# Editing a minibinder against RspR

The target was the HTH-type transcriptional repressor RspR from Actinomycetes.

Target sequence: MPPTFSLPASRTEVVLEEIRRGILTKELRPGQPLVEAELAQRLGVSKTPVREALKVLSNSGLVTFSPYKGASVRVVDAELAKAVYDVRLVLEPEAVRRSVEAAAQGRSPLLDEAAAALKEASAAITARDNAELSLANRRFHRALYRGCGNPLLIDILDDLKDRAALISVVGWEANPSWRKELTEHKAILAAAKKGDADAAAELVRAHIGDFLERILGAIGD

Starting binder sequence: MLSRDEEAEQWYREILQLHEEYLRKRRRHHHHHHHDDDDDDDLEKDRRFLKIQLRVYFRRFPDHPHYDELYRLYKRLFGGDDDDDLFRRFR

Here is the predicted structure of the unmutated complex.
């Protein structure tokens, strides 16, 4: 019996996922105004769940508010990519190391979750769905770091997920490296399954660092 | 916090509920010879949201046991619609 009927399929949750996807597919273009009444009409809902979803997306960094222009789609530039990835490079490898150490015996539910996310990423590649691929990759990384034992570390990394997904889809437009990144994810998971926390952490660090270098080259100065 | 399977099952039940409400409203709309604009707007809004919730379900829960059932429902209700980019008409 489900514990509650209001949380995962609420109108706000469905609306949130559709707007997030619209941003990641660029159907909602970078810098585009996000008008509550227009979104509500298109989505078949009232303005309330739209307003709530836009607030969540503003907090996650996909939407920006301006007092003059209201809500709009965030634009990715080199400064944003550097800022997000600098934090990831410092924190995420250590979070993964701790998570793999805590899993100890190799039969962690977190490793099954990571494997499921890779399956989803592979399916998204086959479907040519870069928005879903970016989100599946976020689920993979989260599955690896959320066992680190420090809720504040998890919260900090979770705060970056949407911006990381947006940066990925922007990077893939210039350099479609998504198969290389899937191979890197598989190597990270293999190290985690062996309980080799130091190897998993270093592979994560290299993966994040290599992608940042590629996107900075693609965006230019 | 719901597991992925529990979440998918809850979405399934909510989709069925929305579909039944849509059908109930559509039957009343068909049997009445006089409609006001609010009734027409509600029916179209429910139809749009049902379509969207189903599309989100298919993306999120591709391995859930009810997937094929809901996909057949989607095709019955929306199989004649264009699968367009939902937001391109904002230009």
């Amino acid at each position: 019996m489900p514990p509650t009927f209001s949380l995962p399929a609420s109108r706000t949750e469905v609306v949130l996922e559709e707007i997030r996807r619209g941003i990641l597919t660029k159907e909602l273009r970078p810098g585009q105004p996000l008008v509550e009444a227009e979104l509500a009409q298109r989505l078949g809902v009232s303005k309330t769940p739209v307003r709530e979803a836009l607030k969540v997306l503003s907090n996650s960094g996909l939407v920006t508010f301006s007092p003059y222009k209201g809500a709009s789609v965030r634009v990715v530039d080199a400064e944003l990519a550097k800022a997000v990835y600098d934090v990831r490079l410092v924190l995420e490898p250590e979070a993964v190391r701790r998570s793999v150490e805590a899993a100890a015996q190799g039969r962690s539910p977190l490793l099954d979750e990571a494997a499921a996310a890779l399956k989803e990423a592979s399916a998204a590649i086959t479907a040519r769905d870069n928005a879903e691929l970016s989100l599946a990759n976020r689920r993979f990384h989260r599955a690896l770091y959320r066992g680190c034992g420090n809720p504040l570390l998890i919260d900090i990394l979770d705060d970056l997920k949407d911006r990381a997904a947006l940066i990925s889809v922007v990077g893939w437009e210039a350099n479609p490296s998504w198969r290389k990144e899937l191979t890197e994810h598989k190597a990270i998971l293999a190290a985690a399954k062996k309980g080799d926390a130091d190897a998993a952490a270093e592979l994560v660090r290299a993966h994040i660092g290599d992608f940042l270098e590629r996107i900075l080259g693609a965006i230019g100065d | 916090m719901l597991s992925r399977d529990e979440e998918a099952e809850q979405w399934y039940r909510e989709i069925l509920q929305l579909h039944e409400e849509y059908l109930r409203k559509r039957r009343r709309h068909h049997h009445h010879h006089h409609h006001d604009d609010d009734d027409d707007d509600d029916l179209e809004k429910d139809r749009r949201f049902l379509k969207i919730q189903l599309r989100v379900y298919f993306r999120r829960f591709p391995d859930h046991p009810h997937y094929d059932e809901l996909y057949r429902l989607y095709k019955r209700l929306f199989g004649g619609d264009d699968d367009d980019d939902l937001f391109r008409r904002f230009r």

All structures and binding effects described here were predicted by computation, not measured in a laboratory.

## 1. Lys45Met

Applied to the starting design, the first parent sequence, Lys45Met was predicted to be binding-neutral. In the binder's second helix, lysine had rested against target Gly44 and Val45, and methionine did the same. Both have long, flexible side chains, so the positive charge appeared dispensable. The parent sequence was kept.

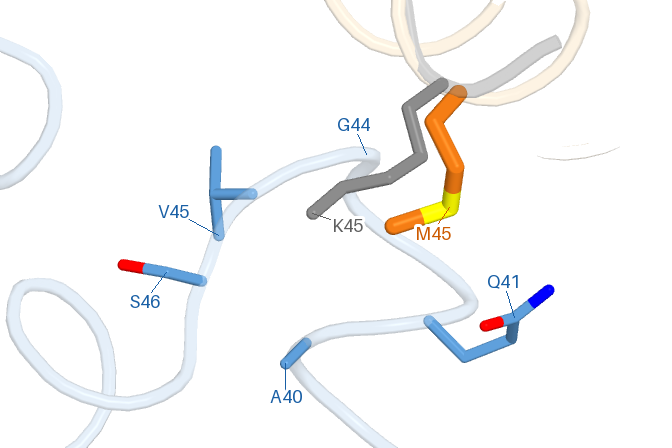
Lys45Met near target Gly44 and Val45, with the old side chain in gray, the new one in orange and target residues in blue. Throughout, dashed lines are the polar contacts of just the one model drawn; the discussion ignores those that don't recur across predictions.

## 2. Trp11Leu and Arg59Glu

The predicted effect of Trp11Leu with Arg59Glu, judged against the parent sequence, was a large reduction in binding. The mutant could not be placed reliably on the target. Trp11, in the first helix, had covered target Val14, while Arg59, in the second, had formed a salt bridge with target Glu18, despite lying near target Arg21. Lost hydrophobic surface or the charge reversal could have been responsible, and both edits were discarded.

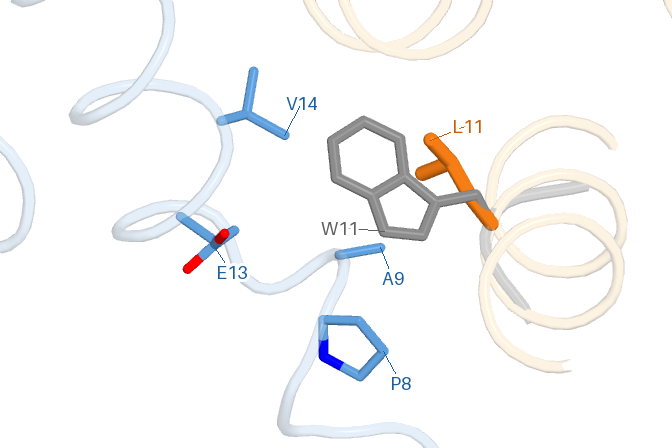
Trp11Leu, laid onto the earlier design's pose, near target Pro8, Ala9, Glu13 and Val14.

## 3. Leu18Ile and Arg60Glu

Against the target, the mutant with Leu18Ile and Arg60Glu was predicted to perform far worse than the parent sequence, and its placement was uncertain. Leu18, in the first helix, had only grazed target Arg11. Arg60, in the second, had made salt bridges with target Glu13 and Glu17, which a glutamate would be expected to repel. That was a plausible cause, although isoleucine's poorer fit to helices could have contributed. Neither edit was kept.

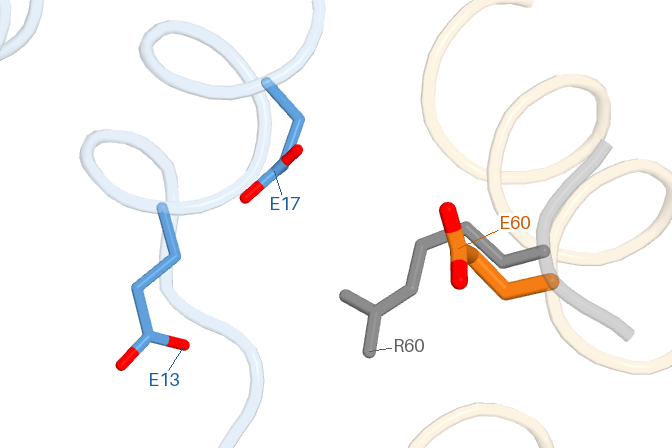
Arg60Glu beside target Glu13 and Glu17.

## 4. Arg88Ala

The Arg88Ala mutant and the parent sequence were predicted to bind about equally. Position 88 lay in the binder's C-terminal loop, and neither side chain made lasting contact with the target. Nearby, binder Phe90 gained a contact with target Gln32, without evident benefit. Arg88 stayed.

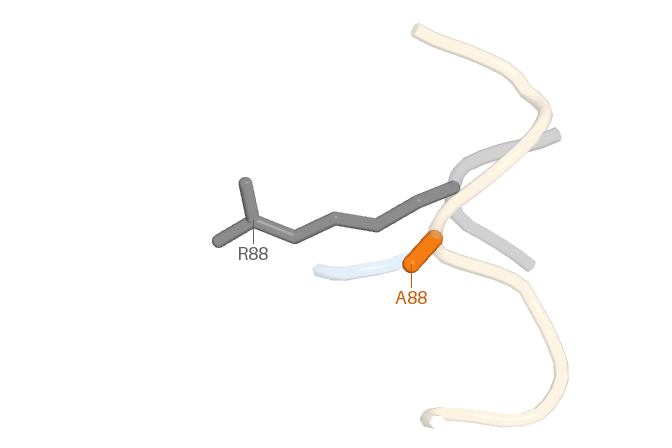
Arg88Ala, with no target residue close enough to be drawn.

## 5. Leu18Phe and Phe87Trp

The mutant carrying Leu18Phe and Phe87Trp showed a gain in predicted affinity. Phe18 settled against target Arg11, which leucine had only brushed. In the C-terminal loop, Phe87 had contacted target Glu18, Gly22, Glu27, Leu28 and Leu39, and tryptophan kept these while also reaching Ile19 and Leu43. Binder Arg91 gained a salt bridge with target Glu27 as well.

The larger ring probably filled this partly hydrophobic pocket more completely, but the credit could not be divided between the edits. Both entered the new parent sequence.

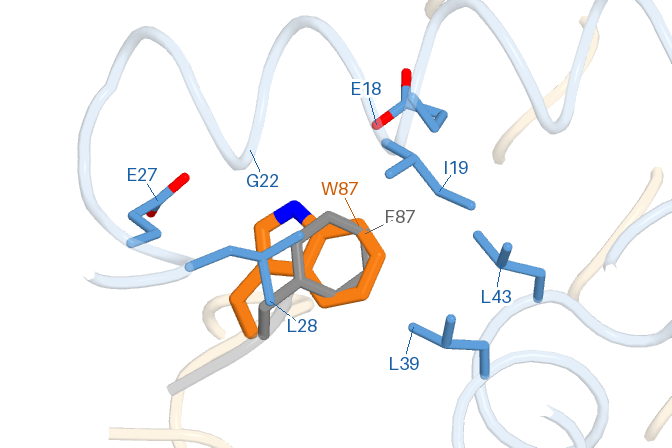
Phe87Trp among target Glu18, Ile19, Gly22, Glu27, Leu28, Leu39 and Leu43.

## 6. Phe90Leu

Applied to this new parent sequence, Phe90Leu was neutral for predicted binding. In the loop, Phe90 had lain against target Leu28, Glu38, Leu39 and Arg42, with a backbone hydrogen bond to Gln32. Leucine retained Leu28, Glu38 and Arg42, while binder Arg91 lost its salt bridge. An aromatic ring seemed unnecessary here, and the edit was not adopted.

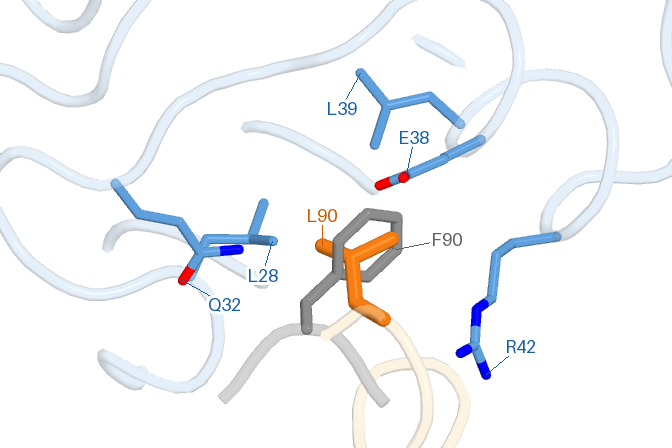
Phe90Leu near target Leu28, Gln32, Glu38, Leu39 and Arg42.

## 7. Ile52Lys and Phe90Tyr

The computed effect of Ile52Lys with Phe90Tyr was a large reduction in binding, and no dependable bound arrangement emerged. Ile52, in the second helix, had touched target Glu18 and Leu43, so lysine may have forced a long, charged side chain into a tight, partly nonpolar space. Tyrosine added a hydroxyl to a ring that had sat against target Leu28 and Leu39. Either could have interfered, and the parent sequence stood.

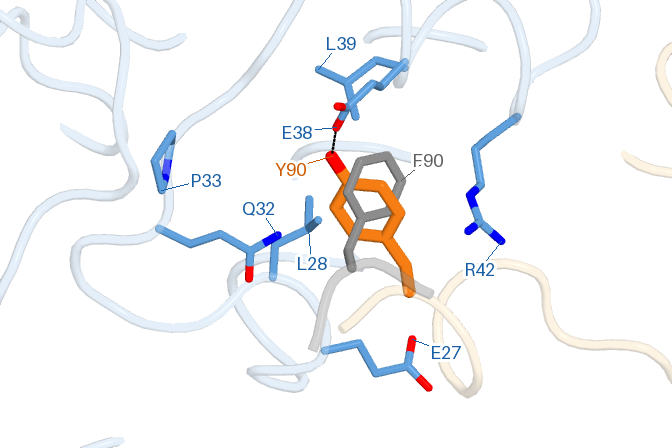
Phe90Tyr near target Leu28, Gln32, Glu38, Leu39 and Arg42.

## 8. Arg89Tyr and Phe90Ala

The form with Arg89Tyr and Phe90Ala was predicted to perform on a par with the parent sequence. Tyr89 leaned on target Arg42, as arginine had. Ala90 only skimmed target Leu28, Arg29, Gln32 and Arg42, and binder Arg91 again lost its salt bridge. The loop's end thus seemed to contribute little, unless tyrosine compensated for the missing phenylalanine. Neither edit was carried forward.

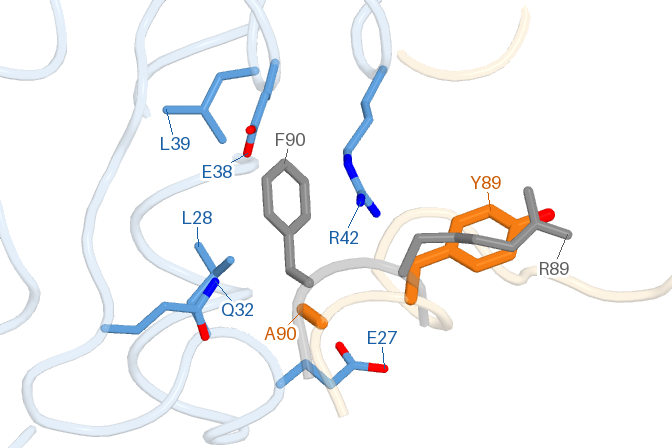
Arg89Tyr and Phe90Ala near target Leu28, Gln32, Glu38, Leu39 and Arg42.

## 9. Glu14Ser and Phe49His

The mutant with Glu14Ser and Phe49His was predicted to bind more weakly than the parent sequence. In the first helix, Glu14 had touched target Ala9; serine also reached Pro8 and hydrogen-bonded to the Ala9 backbone. In the second, His49 kept phenylalanine's contacts with target Arg11, Val14, Gly44 and Val45, adding a hydrogen bond to the Leu43 backbone. Binder Arg60 lost its salt bridge with target Glu13, although binder Glu7 no longer lay near that like charge.

The new hydrogen bonds may not have repaid the cost of burying polar groups, particularly histidine between valines. The edits were not tested separately, and both were dropped.

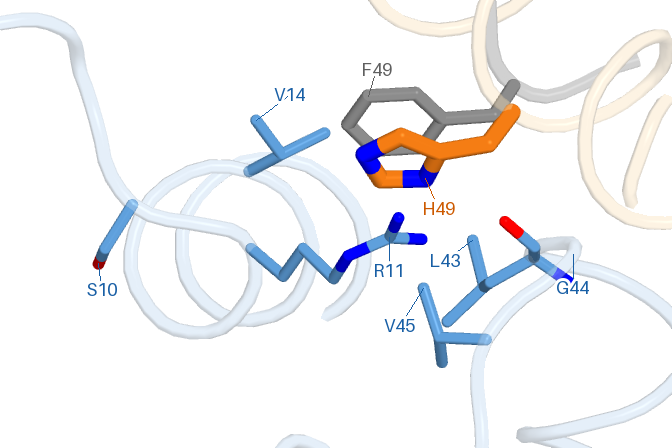
Phe49His among target Arg11, Val14, Leu43, Gly44 and Val45.

## 10. Arg48Asn

Arg48Asn brought a loss in predicted affinity. From the second helix, arginine had hydrogen-bonded to the backbone of target Gln41 and lain along Arg42. Asparagine made no persistent contact, and binder Phe90 lost touch with target Glu38. Asparagine can also donate hydrogen bonds, but it was probably too short to span the gap. Arg48 was retained.

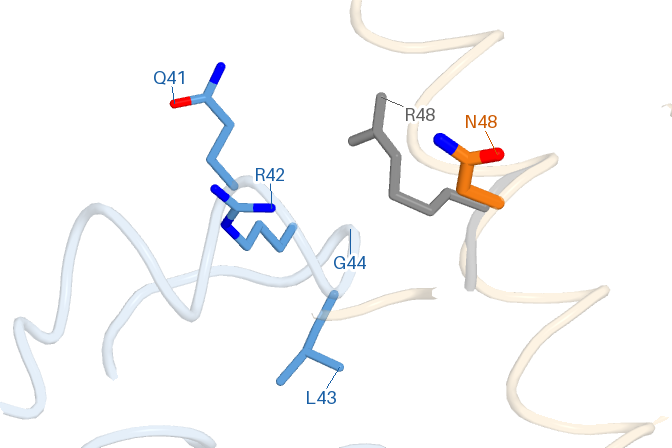
Arg48Asn near target Gln41, Arg42, Leu43 and Gly44.

## 11. Arg91His

Applied to the parent sequence, Arg91His left modelled binding about the same. The binder's terminal arginine had paired with target Glu27 while lying near the like charge of target Arg29. Histidine instead made a backbone hydrogen bond to Arg29, and binder Arg48 lost contact with target Arg42. Lost attraction and relieved repulsion may have cancelled. Arg91 remained.

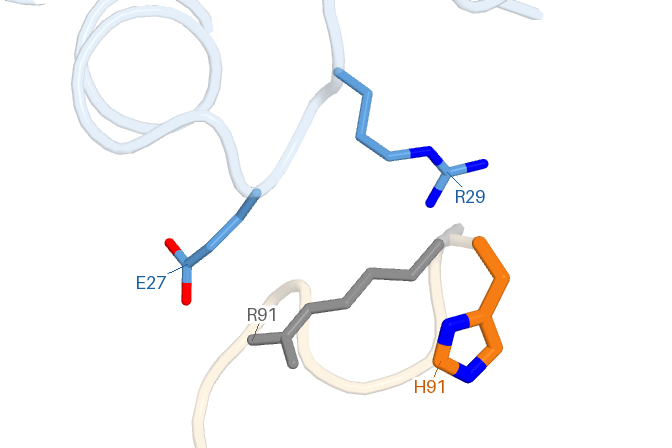
Arg91His beside target Glu27 and Arg29.

## 12. Gln10Leu

The predicted effect of Gln10Leu, judged against the parent sequence, was an improvement in binding. In the first helix, glutamine had made only glancing contact with target Ala9, whereas leucine sat against Pro8. Binder Trp11 also reached Pro8, and binder Gln53 gained a hydrogen bond to the Ala9 backbone. The benefit may have come from this closer seating of the target's N-terminal loop as a whole. The mutant became the parent sequence.

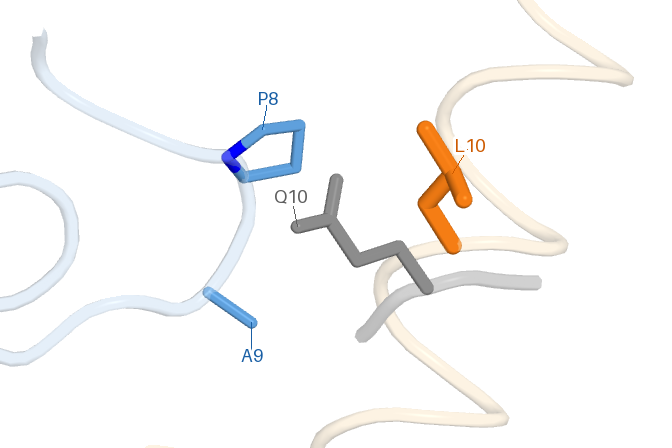
Gln10Leu beside target Pro8 and Ala9.

## 13. Ile52Ala

The Ile52Ala form was predicted to perform better than the parent sequence. Isoleucine had pressed against target Glu18 and Leu43, while alanine only lightly touched these and Val14. Binder Arg55 now reached target Glu18 and formed a salt bridge. Binder Asp85 no longer lay near the like charge of target Glu27, and binder Arg48 lost a contact with target Gly44.

Removing bulk apparently made room for better charge pairing, which also fitted the earlier result with the Lys52 double mutant. Ala52 joined the parent sequence.

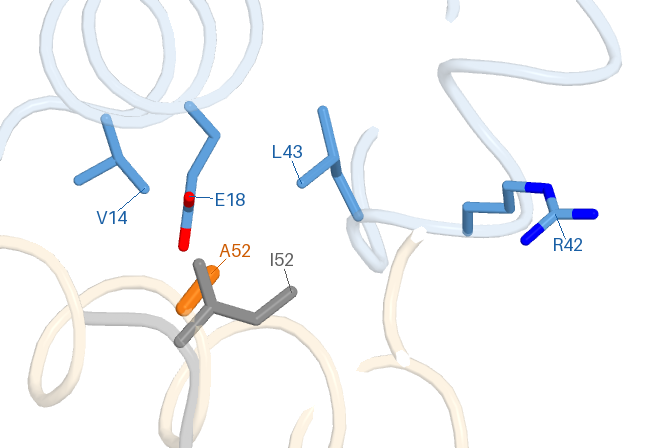
Ile52Ala near target Val14, Glu18, Arg42 and Leu43.

## 14. Leu10Gln

The Leu10Gln mutant, a reversion, was predicted to bind about as well as the parent sequence. This time glutamine contacted target Pro8, just as leucine did. Contacts shifted elsewhere, with binder Val56 gaining target Val14 and binder Phe90 losing target Leu28 and Leu39. With Ala52 present, leucine's earlier advantage was no longer apparent, suggesting that reaching Pro8 mattered more than which residue did so. Leu10 was kept.

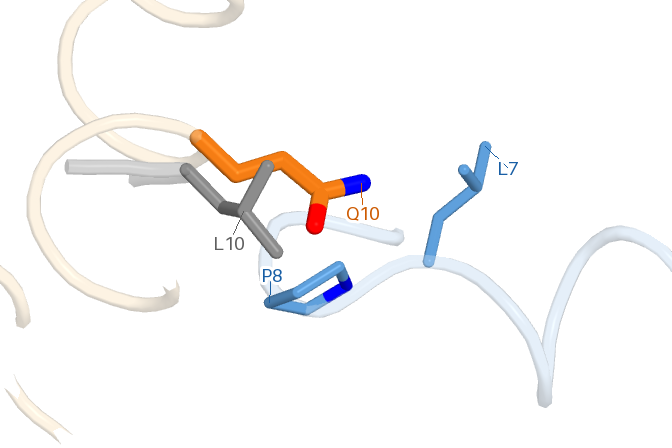
Leu10Gln beside target Leu7 and Pro8.

## 15. Glu21Asn

Glu21Asn produced essentially no change in predicted affinity. Neither residue at this position in the binder's first helix engaged the target consistently, so removing the charge presumably had little to disturb. The parent sequence was unchanged.

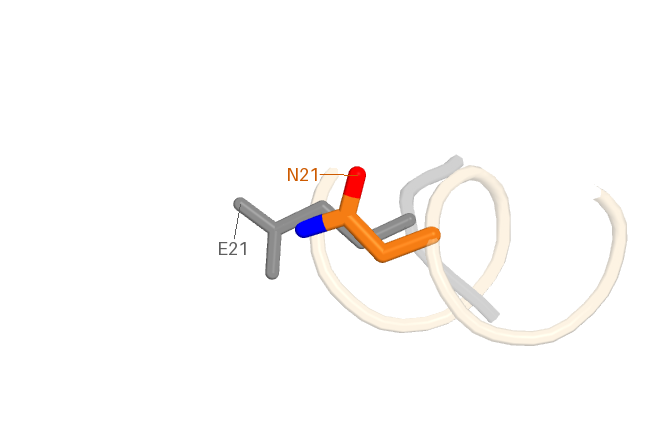
Glu21Asn, with no target residue near enough to be shown.

## 16. Phe49Trp

Applied to the parent sequence, Phe49Trp was predicted to disfavor binding strongly. Tryptophan touched the same target residues as phenylalanine: Arg11, Val14, Gly44 and Val45. However, binder Trp11 lost target Pro8 and Glu13, and binder Leu86 lost target Arg42. Binder Arg55 came near the like charge of target Arg21, while binder Val56 gained target Val14.

The larger ring may have wedged the surfaces apart, though these shifts did not fully explain the size of the loss. Phe49 was retained.

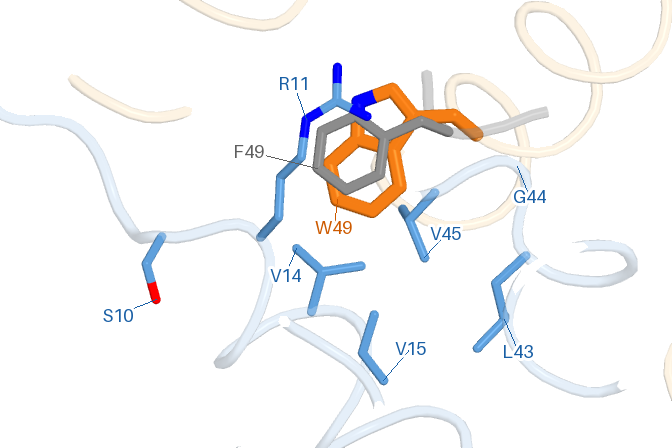
Phe49Trp among target Arg11, Val14, Leu43, Gly44 and Val45.

## The best design and what the target favored

The best design was the mutant from section 13, carrying Gln10Leu, Leu18Phe, Ile52Ala and Phe87Trp. It was predicted to bind far better than the starting design, with a confidently modelled interface.

Final binder sequence: MLSRDEEAELWYREILQFHEEYLRKRRRHHHHHHHDDDDDDDLEKDRRFLKAQLRVYFRRFPDHPHYDELYRLYKRLFGGDDDDDLWRRFR

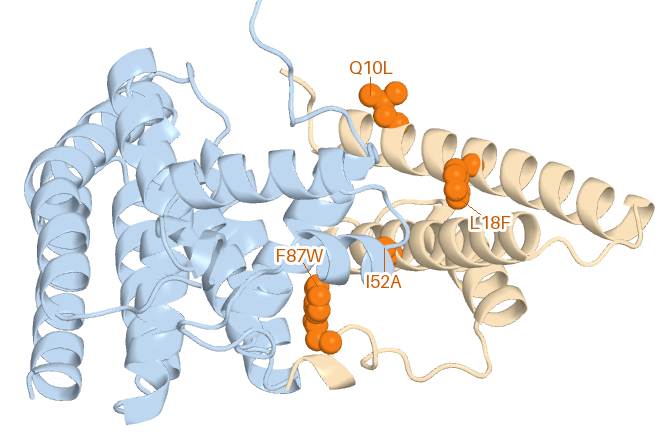
The final complex, with the target in pale blue, the binder in pale orange and side chains that differ from the start as orange spheres.

The predictions favored aromatic side chains matched to their sites. Binder Trp87 filled the pocket lined by target Ile19, Leu28, Leu39 and Leu43; it arrived with Phe18, which had no steady target contact in the final model. Over target Val14 and Val45, binder position 49 favored phenylalanine, ahead of the larger tryptophan and possibly the more polar histidine. Binder Trp11 and Leu10 covered the region around target Pro8, although glutamine served equally at position 10 once Ala52 was present.

The models also favored long, positive side chains, with binder Arg55 and Arg59 facing target Glu18, Arg60 facing Glu13, and Arg48 reaching the Gln41 backbone. Position 52 did best when small. Binder positions 21, 45 and 88 to 91 tolerated most of the edits tried. What the predictions argued against was extra bulk at 49 or 52, a short side chain at 48 and, on the evidence of paired edits only, negative charge at 59 or 60 facing the target's acidic helix.